Mutating an antibody Fv against a bacterial ferredoxin subunit

The target was the ferredoxin subunit of a non-heme iron oxygenase from an Actinomycetota bacterium: MTLQDVYRLGDLVDGQAVRVVVGAQPIALVLTDGELFAVDDRCSHADVSLSEGEVEGCLIECWLHGSQFDLRTGQPTCLPANAPVATFSVAVSGEGPDARILIDV

The starting binder was an antibody Fv: VH: EVQLLESGPGLVKPSQTLSLTCTVSGGSISDSSYAWSWIRQHPGKGLEWIGYILRLRKLKYNPSLKSRVAMSVDTSKNQFSLTLSSVTAADTAVYYCARLNYDLIAFDIWGQGTLVTVSS VL: DIQMTQSPSSLSASVGDRVTIACRASQSIFSNLNWYQQKPGKAPKLLIYAASKLQSGVPSRFSGSGSGTDFTLTISSVRPEDFATYFCQQNWEILTTFGQGTKVDIK

The two are predicted to dock like this:
Amino acid sequence: MTLQDVYRLGDLVDGQAVRVVVGAQPIALVLTDGELFAVDDRCSHADVSLSEGEVEGCLIECWLHGSQFDLRTGQPTCLPANAPVATFSVAVSGEGPDARILIDV
Amino acid sequence: EVQLLESGPGLVKPSQTLSLTCTVSGGSISDSSYAWSWIRQHPGKGLEWIGYILRLRKLKYNPSLKSRVAMSVDTSKNQFSLTLSSVTAADTAVYYCARLNYDLIAFDIWGQGTLVTVSS
Amino acid sequence: DIQMTQSPSSLSASVGDRVTIACRASQSIFSNLNWYQQKPGKAPKLLIYAASKLQSGVPSRFSGSGSGTDFTLTISSVRPEDFATYFCQQNWEILTTFGQGTKVDIK
């Protein structure tokens, strides 16, 4: 198991998505309703950054076409997207705002 | 054949509001394959993106202009518009309207451009 | 902000020459790179999208290559009508940005 340290927990705001990069893999890291999710930052319908989209509950919306994806599964929930985005396991190391967010890519 | 044409005053005084309209002909501004944008080109400089109108209602602006810019769409006239408030000489540029093709993620049609000069 | 830097700023070429223009992004934009041609007094015209895909109606002497941060536009055999300024553009982020342009003059 090779977890990668990508972000400080205290720097991430609930309802926020940020882009992190592990090797060549861009990842949308999302905190929403107290839960952390990591999905491929490339929208499956249009090759643009998904982390610049709006987060609502466990859904993230592509800024270009408005396609929505379930952060838990990566599955699209509305057109025009019809293919999933990859999801990645997320862990937290430490406590408080200085805890580190780790992703298994 | 889809064509875009900018219209509006070519001379604006400092501190006033610059106002431009883009008329779309040969196609519908409501076509879901496209978004609409304003881009400007300063004298002797490159191109600067001003904003997008995505899916007729989602407005995205260049952060450097966000406090002064507004864009809108009028589907009944097949037009979209730009206002830029509190202009200075730094806002002198050729202003283009452009169509973003969602499939290409590129500006596949541009207007002819209109020079707006800000001068006292 | 993703800065796009083109090189050279200008060049001169004879008809029939191979011309290459470079575009570098300040961070990876994958293949989200477009090329435009602008003739004096005219609006830009799309040439290449997605780094390497030729827009409909664009002559096959134009080609694009690269991914990540380094991209190239190539004109395999320059013609008189290719005298223009060329711009690259990244569309990875909402804040889309353009290179400063490369002017190609015919000798």

Numbering runs sequentially along each chain. Binder residues are always marked heavy or light, and unmarked residues belong to the target.

The site combined a hydrophobic patch with charged surroundings. The heavy chain covered the loop bearing W63, L64 and H65, and paired basic side chains with E54 and E61. The light chain met the loop residues D47, V48 and S49, along with R19, P26, D41, R42 and E52.

All structures and binding changes were predicted by computation, and none was confirmed by measurement. Each round mutated the template, the best design so far, and only an improvement replaced it.

In round 1, heavy Y52→F was predicted to preserve affinity, and the template stayed. Both rings rested against W63, suggesting that the tyrosine hydroxyl added little.

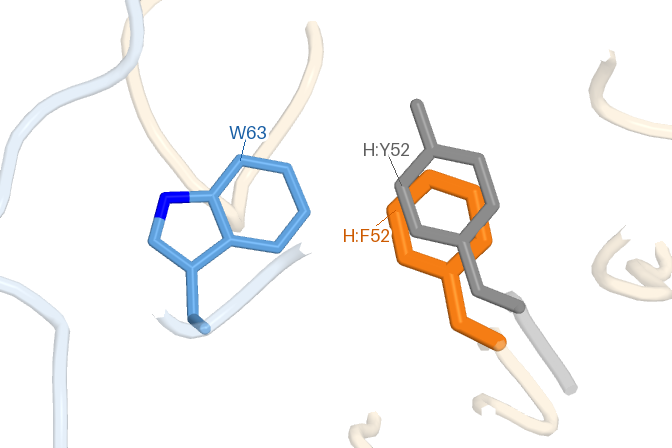
Heavy Y52→F beside target W63, with the old side chain gray, the new one orange and the target blue. Here and below, any dashes link polar atoms that lie close in one sampled model; some don't hold up in repeat predictions, and the text doesn't count them.

With heavy R55→Y in round 2, modelled binding stayed about level. The arginine had formed a salt bridge with E61 and hydrogen bonds to the backbone of W63 and L64. Tyrosine instead hydrogen-bonded to E61 and lay along L64, H65 and G66, apparently an even trade.

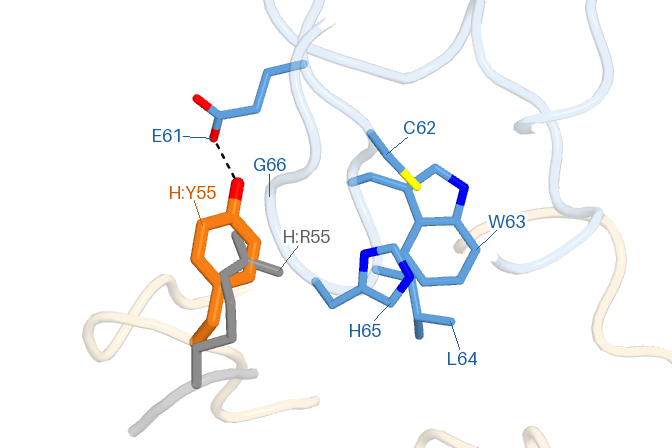
Heavy R55→Y with target residues E61 through G66.

In round 3, heavy L54→Q + heavy R55→Y severely undermined the predicted interaction. The variant could not be placed reliably on the target. Since the tyrosine alone had been tolerated, the likely cause was the glutamine, a polar replacement for a leucine that had packed against W63.

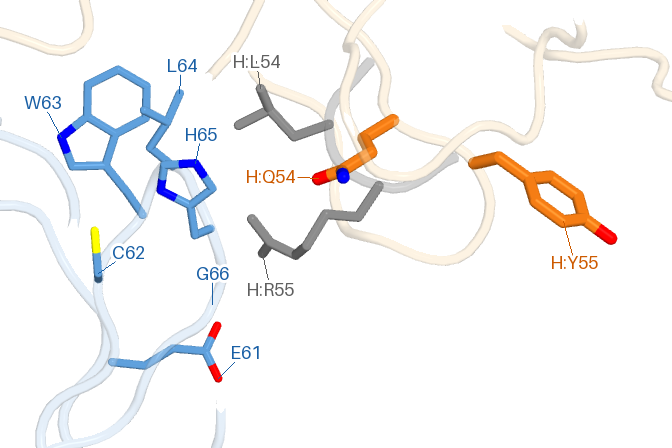
Heavy L54→Q + heavy R55→Y laid onto the template's pose, with target residues E61 through G66.

The verdict on round 4, heavy Y52→M + heavy L54→F + light W92→F, was poorer predicted binding. Heavy F54 still reached W63, but heavy M52 did not. Light F92 kept V48 and the backbone hydrogen bond with S49 while giving up the larger indole's contacts with R19, P26, D41, R42 and D47. Lost packing on either chain could have been responsible.

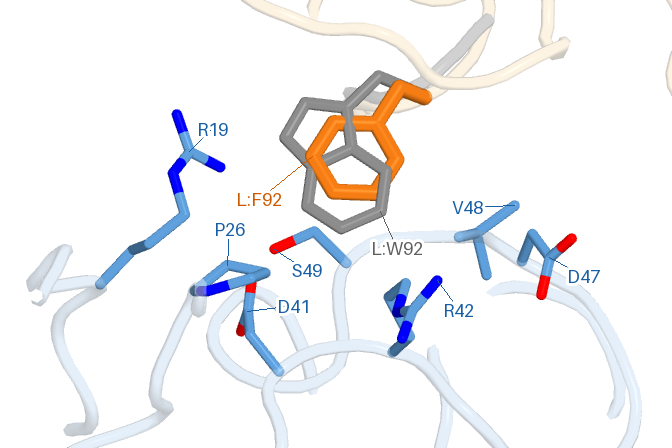
Light W92→F with target R19, P26, D41, R42 and D47 through S49.

The round 5 binder, with light E93→T, was expected to bind more avidly than the template, and replaced it. The glutamate had formed a salt bridge with R19 but also sat close to the negative E52. Threonine gave up the bridge and remained against E52, so relief of repulsion seemed to outweigh the lost ion pair.

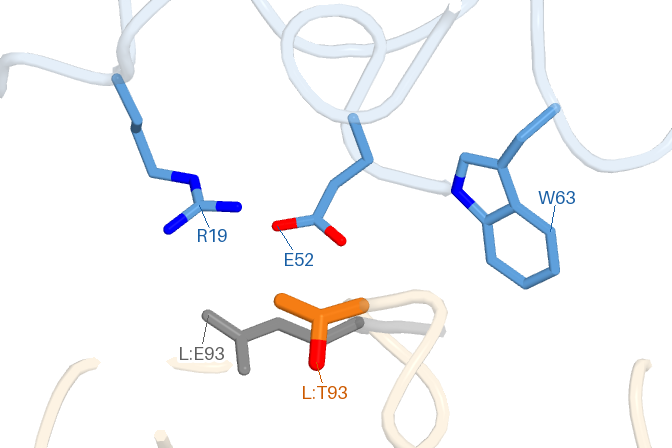
Light E93→T with target R19, E52 and W63.

In round 6, heavy L100→V + light L95→F was predicted to reduce affinity. Heavy L100 had only grazed L64, and valine made no lasting contact. Neither residue at light 95 engaged the target steadily, yet neighbouring light I94 lost its backbone hydrogen bond to E52, suggesting an indirect effect on the loop.

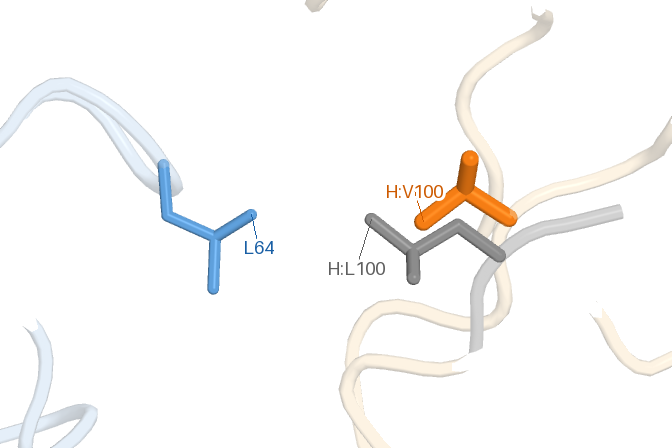
Heavy L100→V beside target L64.

When round 7 introduced heavy K60→Q + light F30→N + light N32→S, computed binding hardly moved. Heavy 60 lost a salt bridge with E54, and light 30 lost its packing against P26. Both new light-chain residues hydrogen-bonded to D47, which may have compensated.

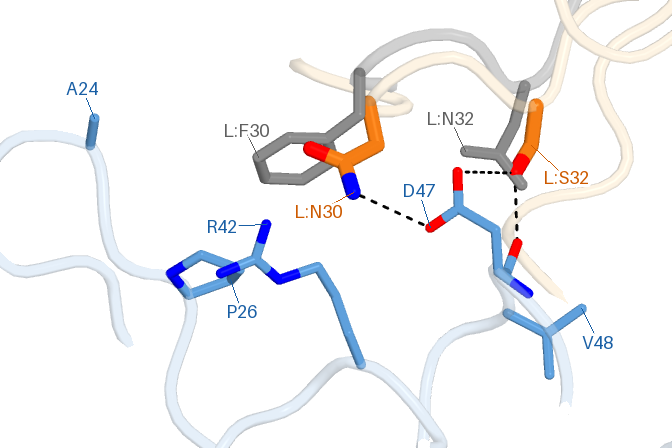
Light F30→N + light N32→S with target P26, R42, D47 and V48.

Owing to heavy L54→R + heavy R55→H, the modelled interaction weakened in round 8. Heavy R54 took over the salt bridge with E61 and the bond to the W63 backbone, while heavy H55 bonded only to the H65 backbone. Moving the charge one position apparently did not replace the original leucine and arginine pair.

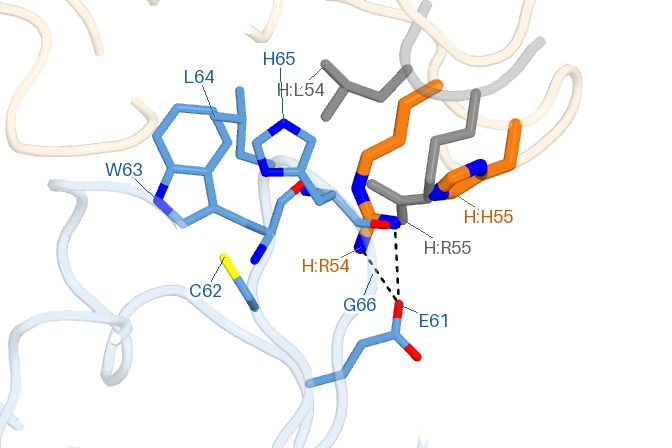
Heavy L54→R + heavy R55→H with target residues E61 through G66.

Round 9, heavy R55→Q + heavy L100→F + light F30→M, left predicted binding essentially unaffected. Salt bridges to E61 and E54 disappeared, but heavy Q55 kept the bond to the L64 backbone. Heavy F100 leaned on L64, and light M30 on P26 and R42. Those ion pairs thus seemed replaceable in this setting.

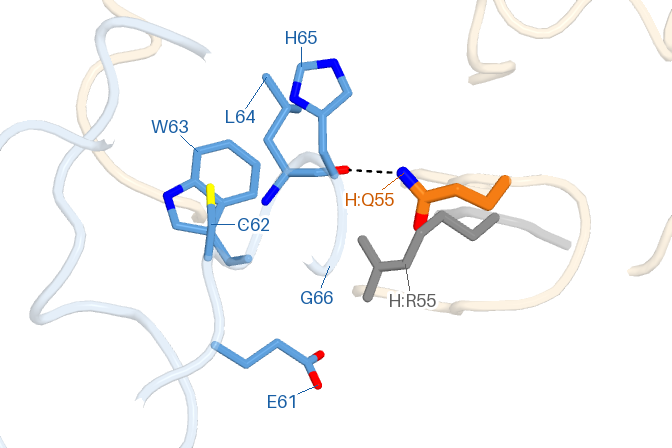
Heavy R55→Q with target residues E61 through G66.

The round 10 binder, with heavy R55→N + heavy L100→W + light N91→S, was expected to bind far less avidly than the template. The short heavy N55 lost the E61 salt bridge and both backbone hydrogen bonds. Heavy W100 reached L64, and light 91 remained marginal. Lost anchoring at heavy 55 was a plausible cause, though the tryptophan's bulk could also have mattered.

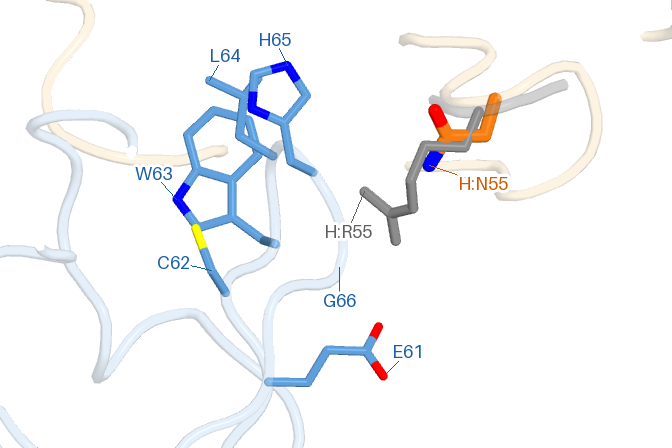
Heavy R55→N with target residues E61 through G66.

In round 11, heavy L54→D + heavy I105→Y was predicted to reduce affinity sharply. No dependable complex emerged, so the new contacts were unknown. The leucine had covered W63, and the isoleucine V48 and L64. A carboxylate near both W63 and the acidic E61 was probably costly, but the tyrosine's share could not be separated.

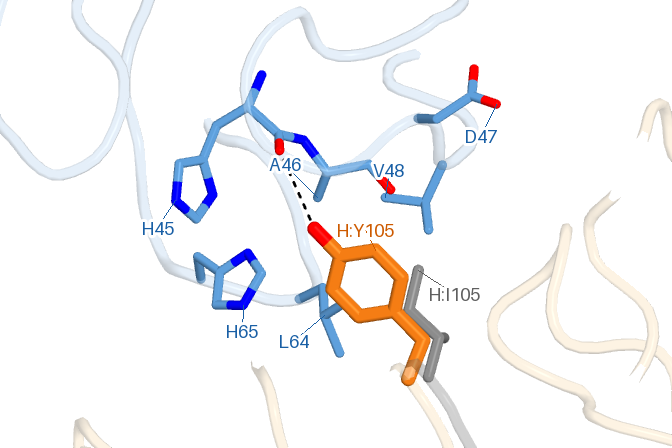
Heavy I105→Y with target H45 through V48, L64 and H65.

With heavy K60→Y + light N91→I + light L95→K in round 12, predicted binding went up, and all three entered the template. Heavy 60 exchanged its salt bridge with E54 for aromatic packing against W63, and heavy L54 gained contact with L64. Light I91 only brushed V48 and W63, and light K95 had no stable partner, though light Q27 gained a hydrogen bond to R19. Fuller coverage of the hydrophobic patch was the simplest reading, but no mutation was tested alone.

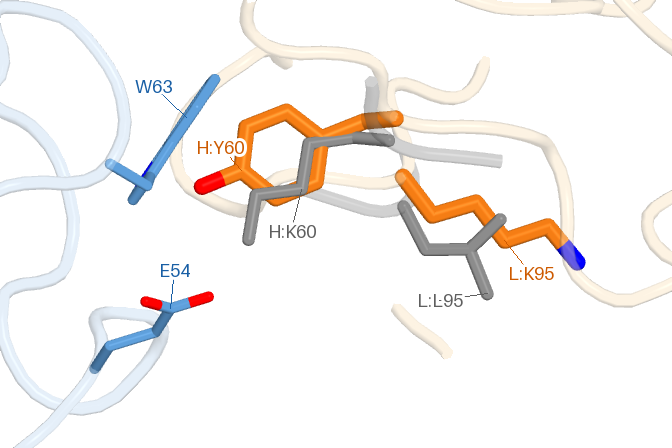
Heavy K60→Y + light L95→K with target E54 and W63.

In round 13, light W92→N left the computed interaction largely undisturbed, and the template kept its tryptophan. Asparagine retained the backbone bond with S49 and replaced most of the indole's packing with hydrogen bonds to R19 and the D47 backbone. This polar surface seemed to accept either kind of contact.

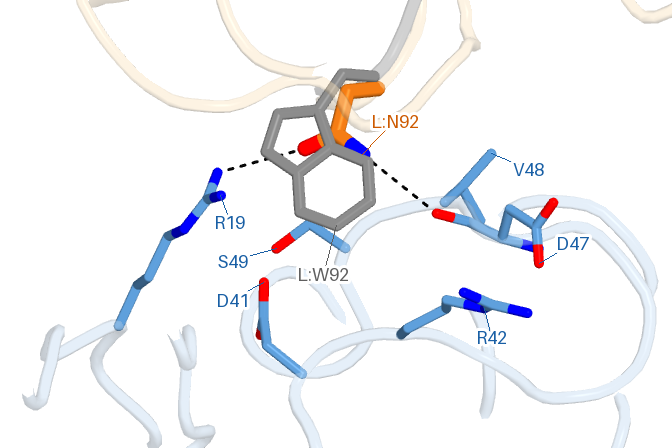
Light W92→N with target R19, D41, R42 and D47 through S49.

The result of round 14, heavy L54→D + heavy L100→T + light T93→S, was much poorer predicted binding. The model found no trustworthy arrangement of the partners. The replaced residues had touched W63, L64 and E52, and suspicion again fell on the aspartate at heavy 54, though without proof.

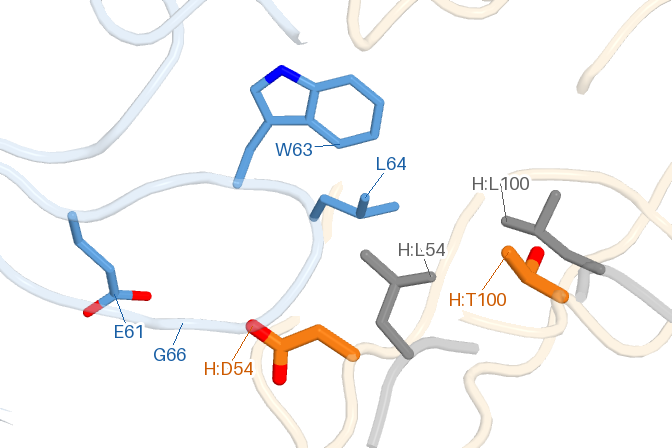
Heavy L54→D + heavy L100→T with target E61, W63, L64 and G66.

The round 15 binder, with light Q27→G + light W92→D, was expected to bind less avidly than the template. Light D92 formed salt bridges with R19 and R42 and kept the S49 backbone bond, but the indole's packing vanished, as did the hydrogen bond from light 27 to R19. Charged groups pay heavily to shed water, which may explain why the new bridges fell short.

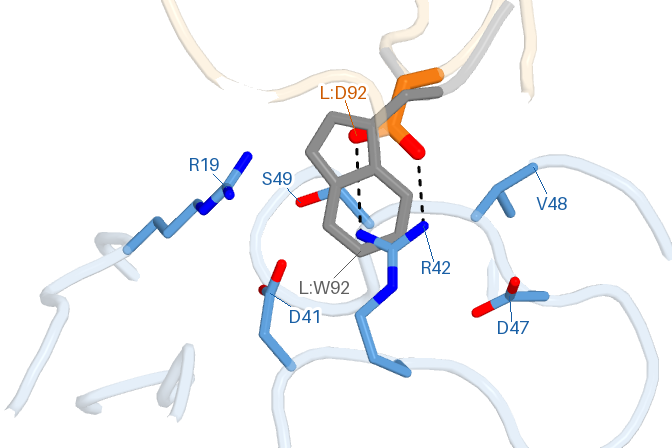
Light W92→D with target R19, D41, R42 and D47 through S49.

In round 16, heavy L54→Y + light F30→L + light I91→V was predicted to reduce affinity greatly. Heavy Y54 left W63 and lay along L64, H65 and G66, while heavy R55 traded its bonds to the W63 and L64 backbone for one to H65. Light L30 lost P26, and light V91 stayed peripheral. The rearrangement around heavy 54 offered the likeliest explanation.

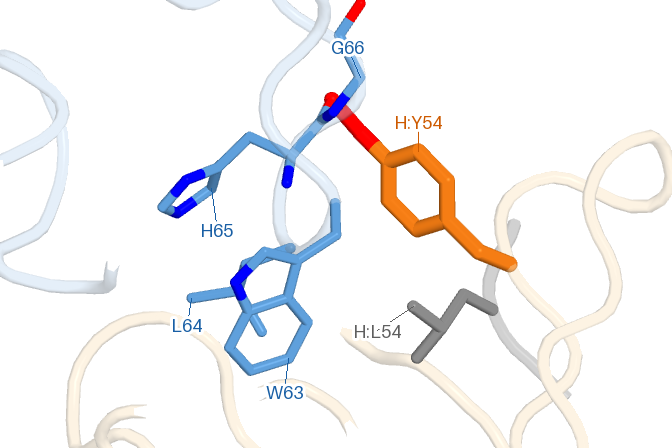
Heavy L54→Y with target residues W63 through G66.

When round 17 introduced heavy Y102→L + heavy I105→D, modelled binding rose, and both were kept. Each new residue maintained packing against L64 and added a hydrogen bond to H65, heavy L102 through its backbone. Light F30 and light S31 gained contacts with D47, and light I91 settled against W63. Together these gains apparently outweighed the loss of A46 and V48 by heavy 105, and of W63 and H65 by heavy R55.

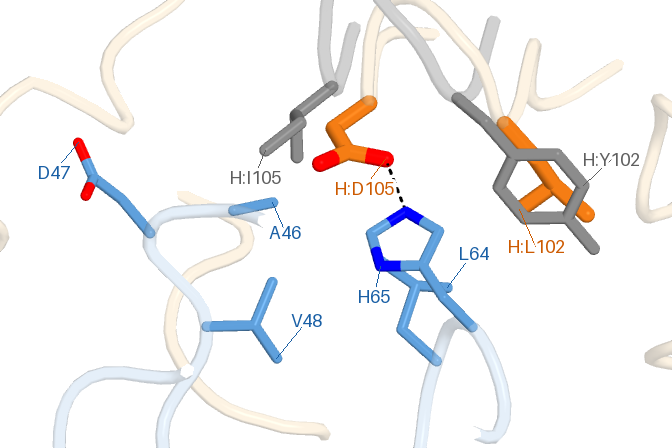
Heavy Y102→L + heavy I105→D with target A46 through V48, L64 and H65.

The round 17 design was the best overall and was predicted to bind far better than the start. It carried heavy K60→Y + heavy Y102→L + heavy I105→D + light N91→I + light E93→T + light L95→K, giving this sequence: VH: EVQLLESGPGLVKPSQTLSLTCTVSGGSISDSSYAWSWIRQHPGKGLEWIGYILRLRKLYYNPSLKSRVAMSVDTSKNQFSLTLSSVTAADTAVYYCARLNLDLDAFDIWGQGTLVTVSS VL: DIQMTQSPSSLSASVGDRVTIACRASQSIFSNLNWYQQKPGKAPKLLIYAASKLQSGVPSRFSGSGSGTDFTLTISSVRPEDFATYFCQQIWTIKTTFGQGTKVDIK

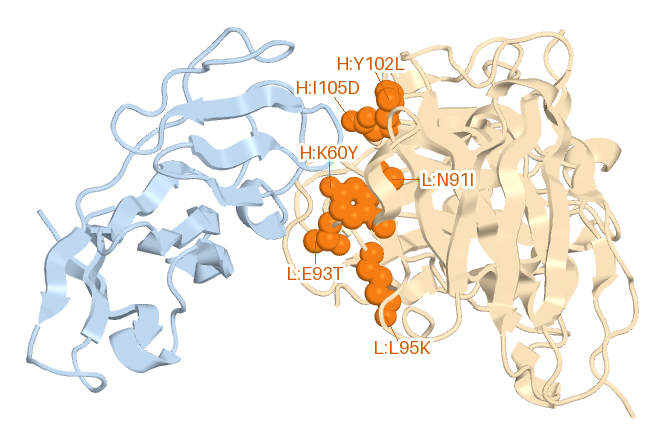
The whole final complex, with the target pale blue, the binder pale orange and side chains that differ from the start as orange spheres.

The predictions favored a nonpolar enclosure of W63 and L64, built from aromatic rings at heavy 52 and heavy 60, leucines at heavy 54 and heavy 102, and isoleucines at light 91 and light 94. Around it they favored hydrogen bonds, from aspartate at heavy 105 to H65 and from the light chain to D47, S49 and E52. Heavy 55 accepted arginine, tyrosine or glutamine, while the shorter histidine and asparagine appeared only in poorer combinations. Light 92 accepted tryptophan or asparagine.

The predictions disfavored an acid at light 93, beside E52, where neutral threonine did better. Every variant that replaced the leucine at heavy 54 also fared worse, although each carried other mutations. On this target, the models generally favored close packing and well-placed hydrogen bonds over additional salt bridges.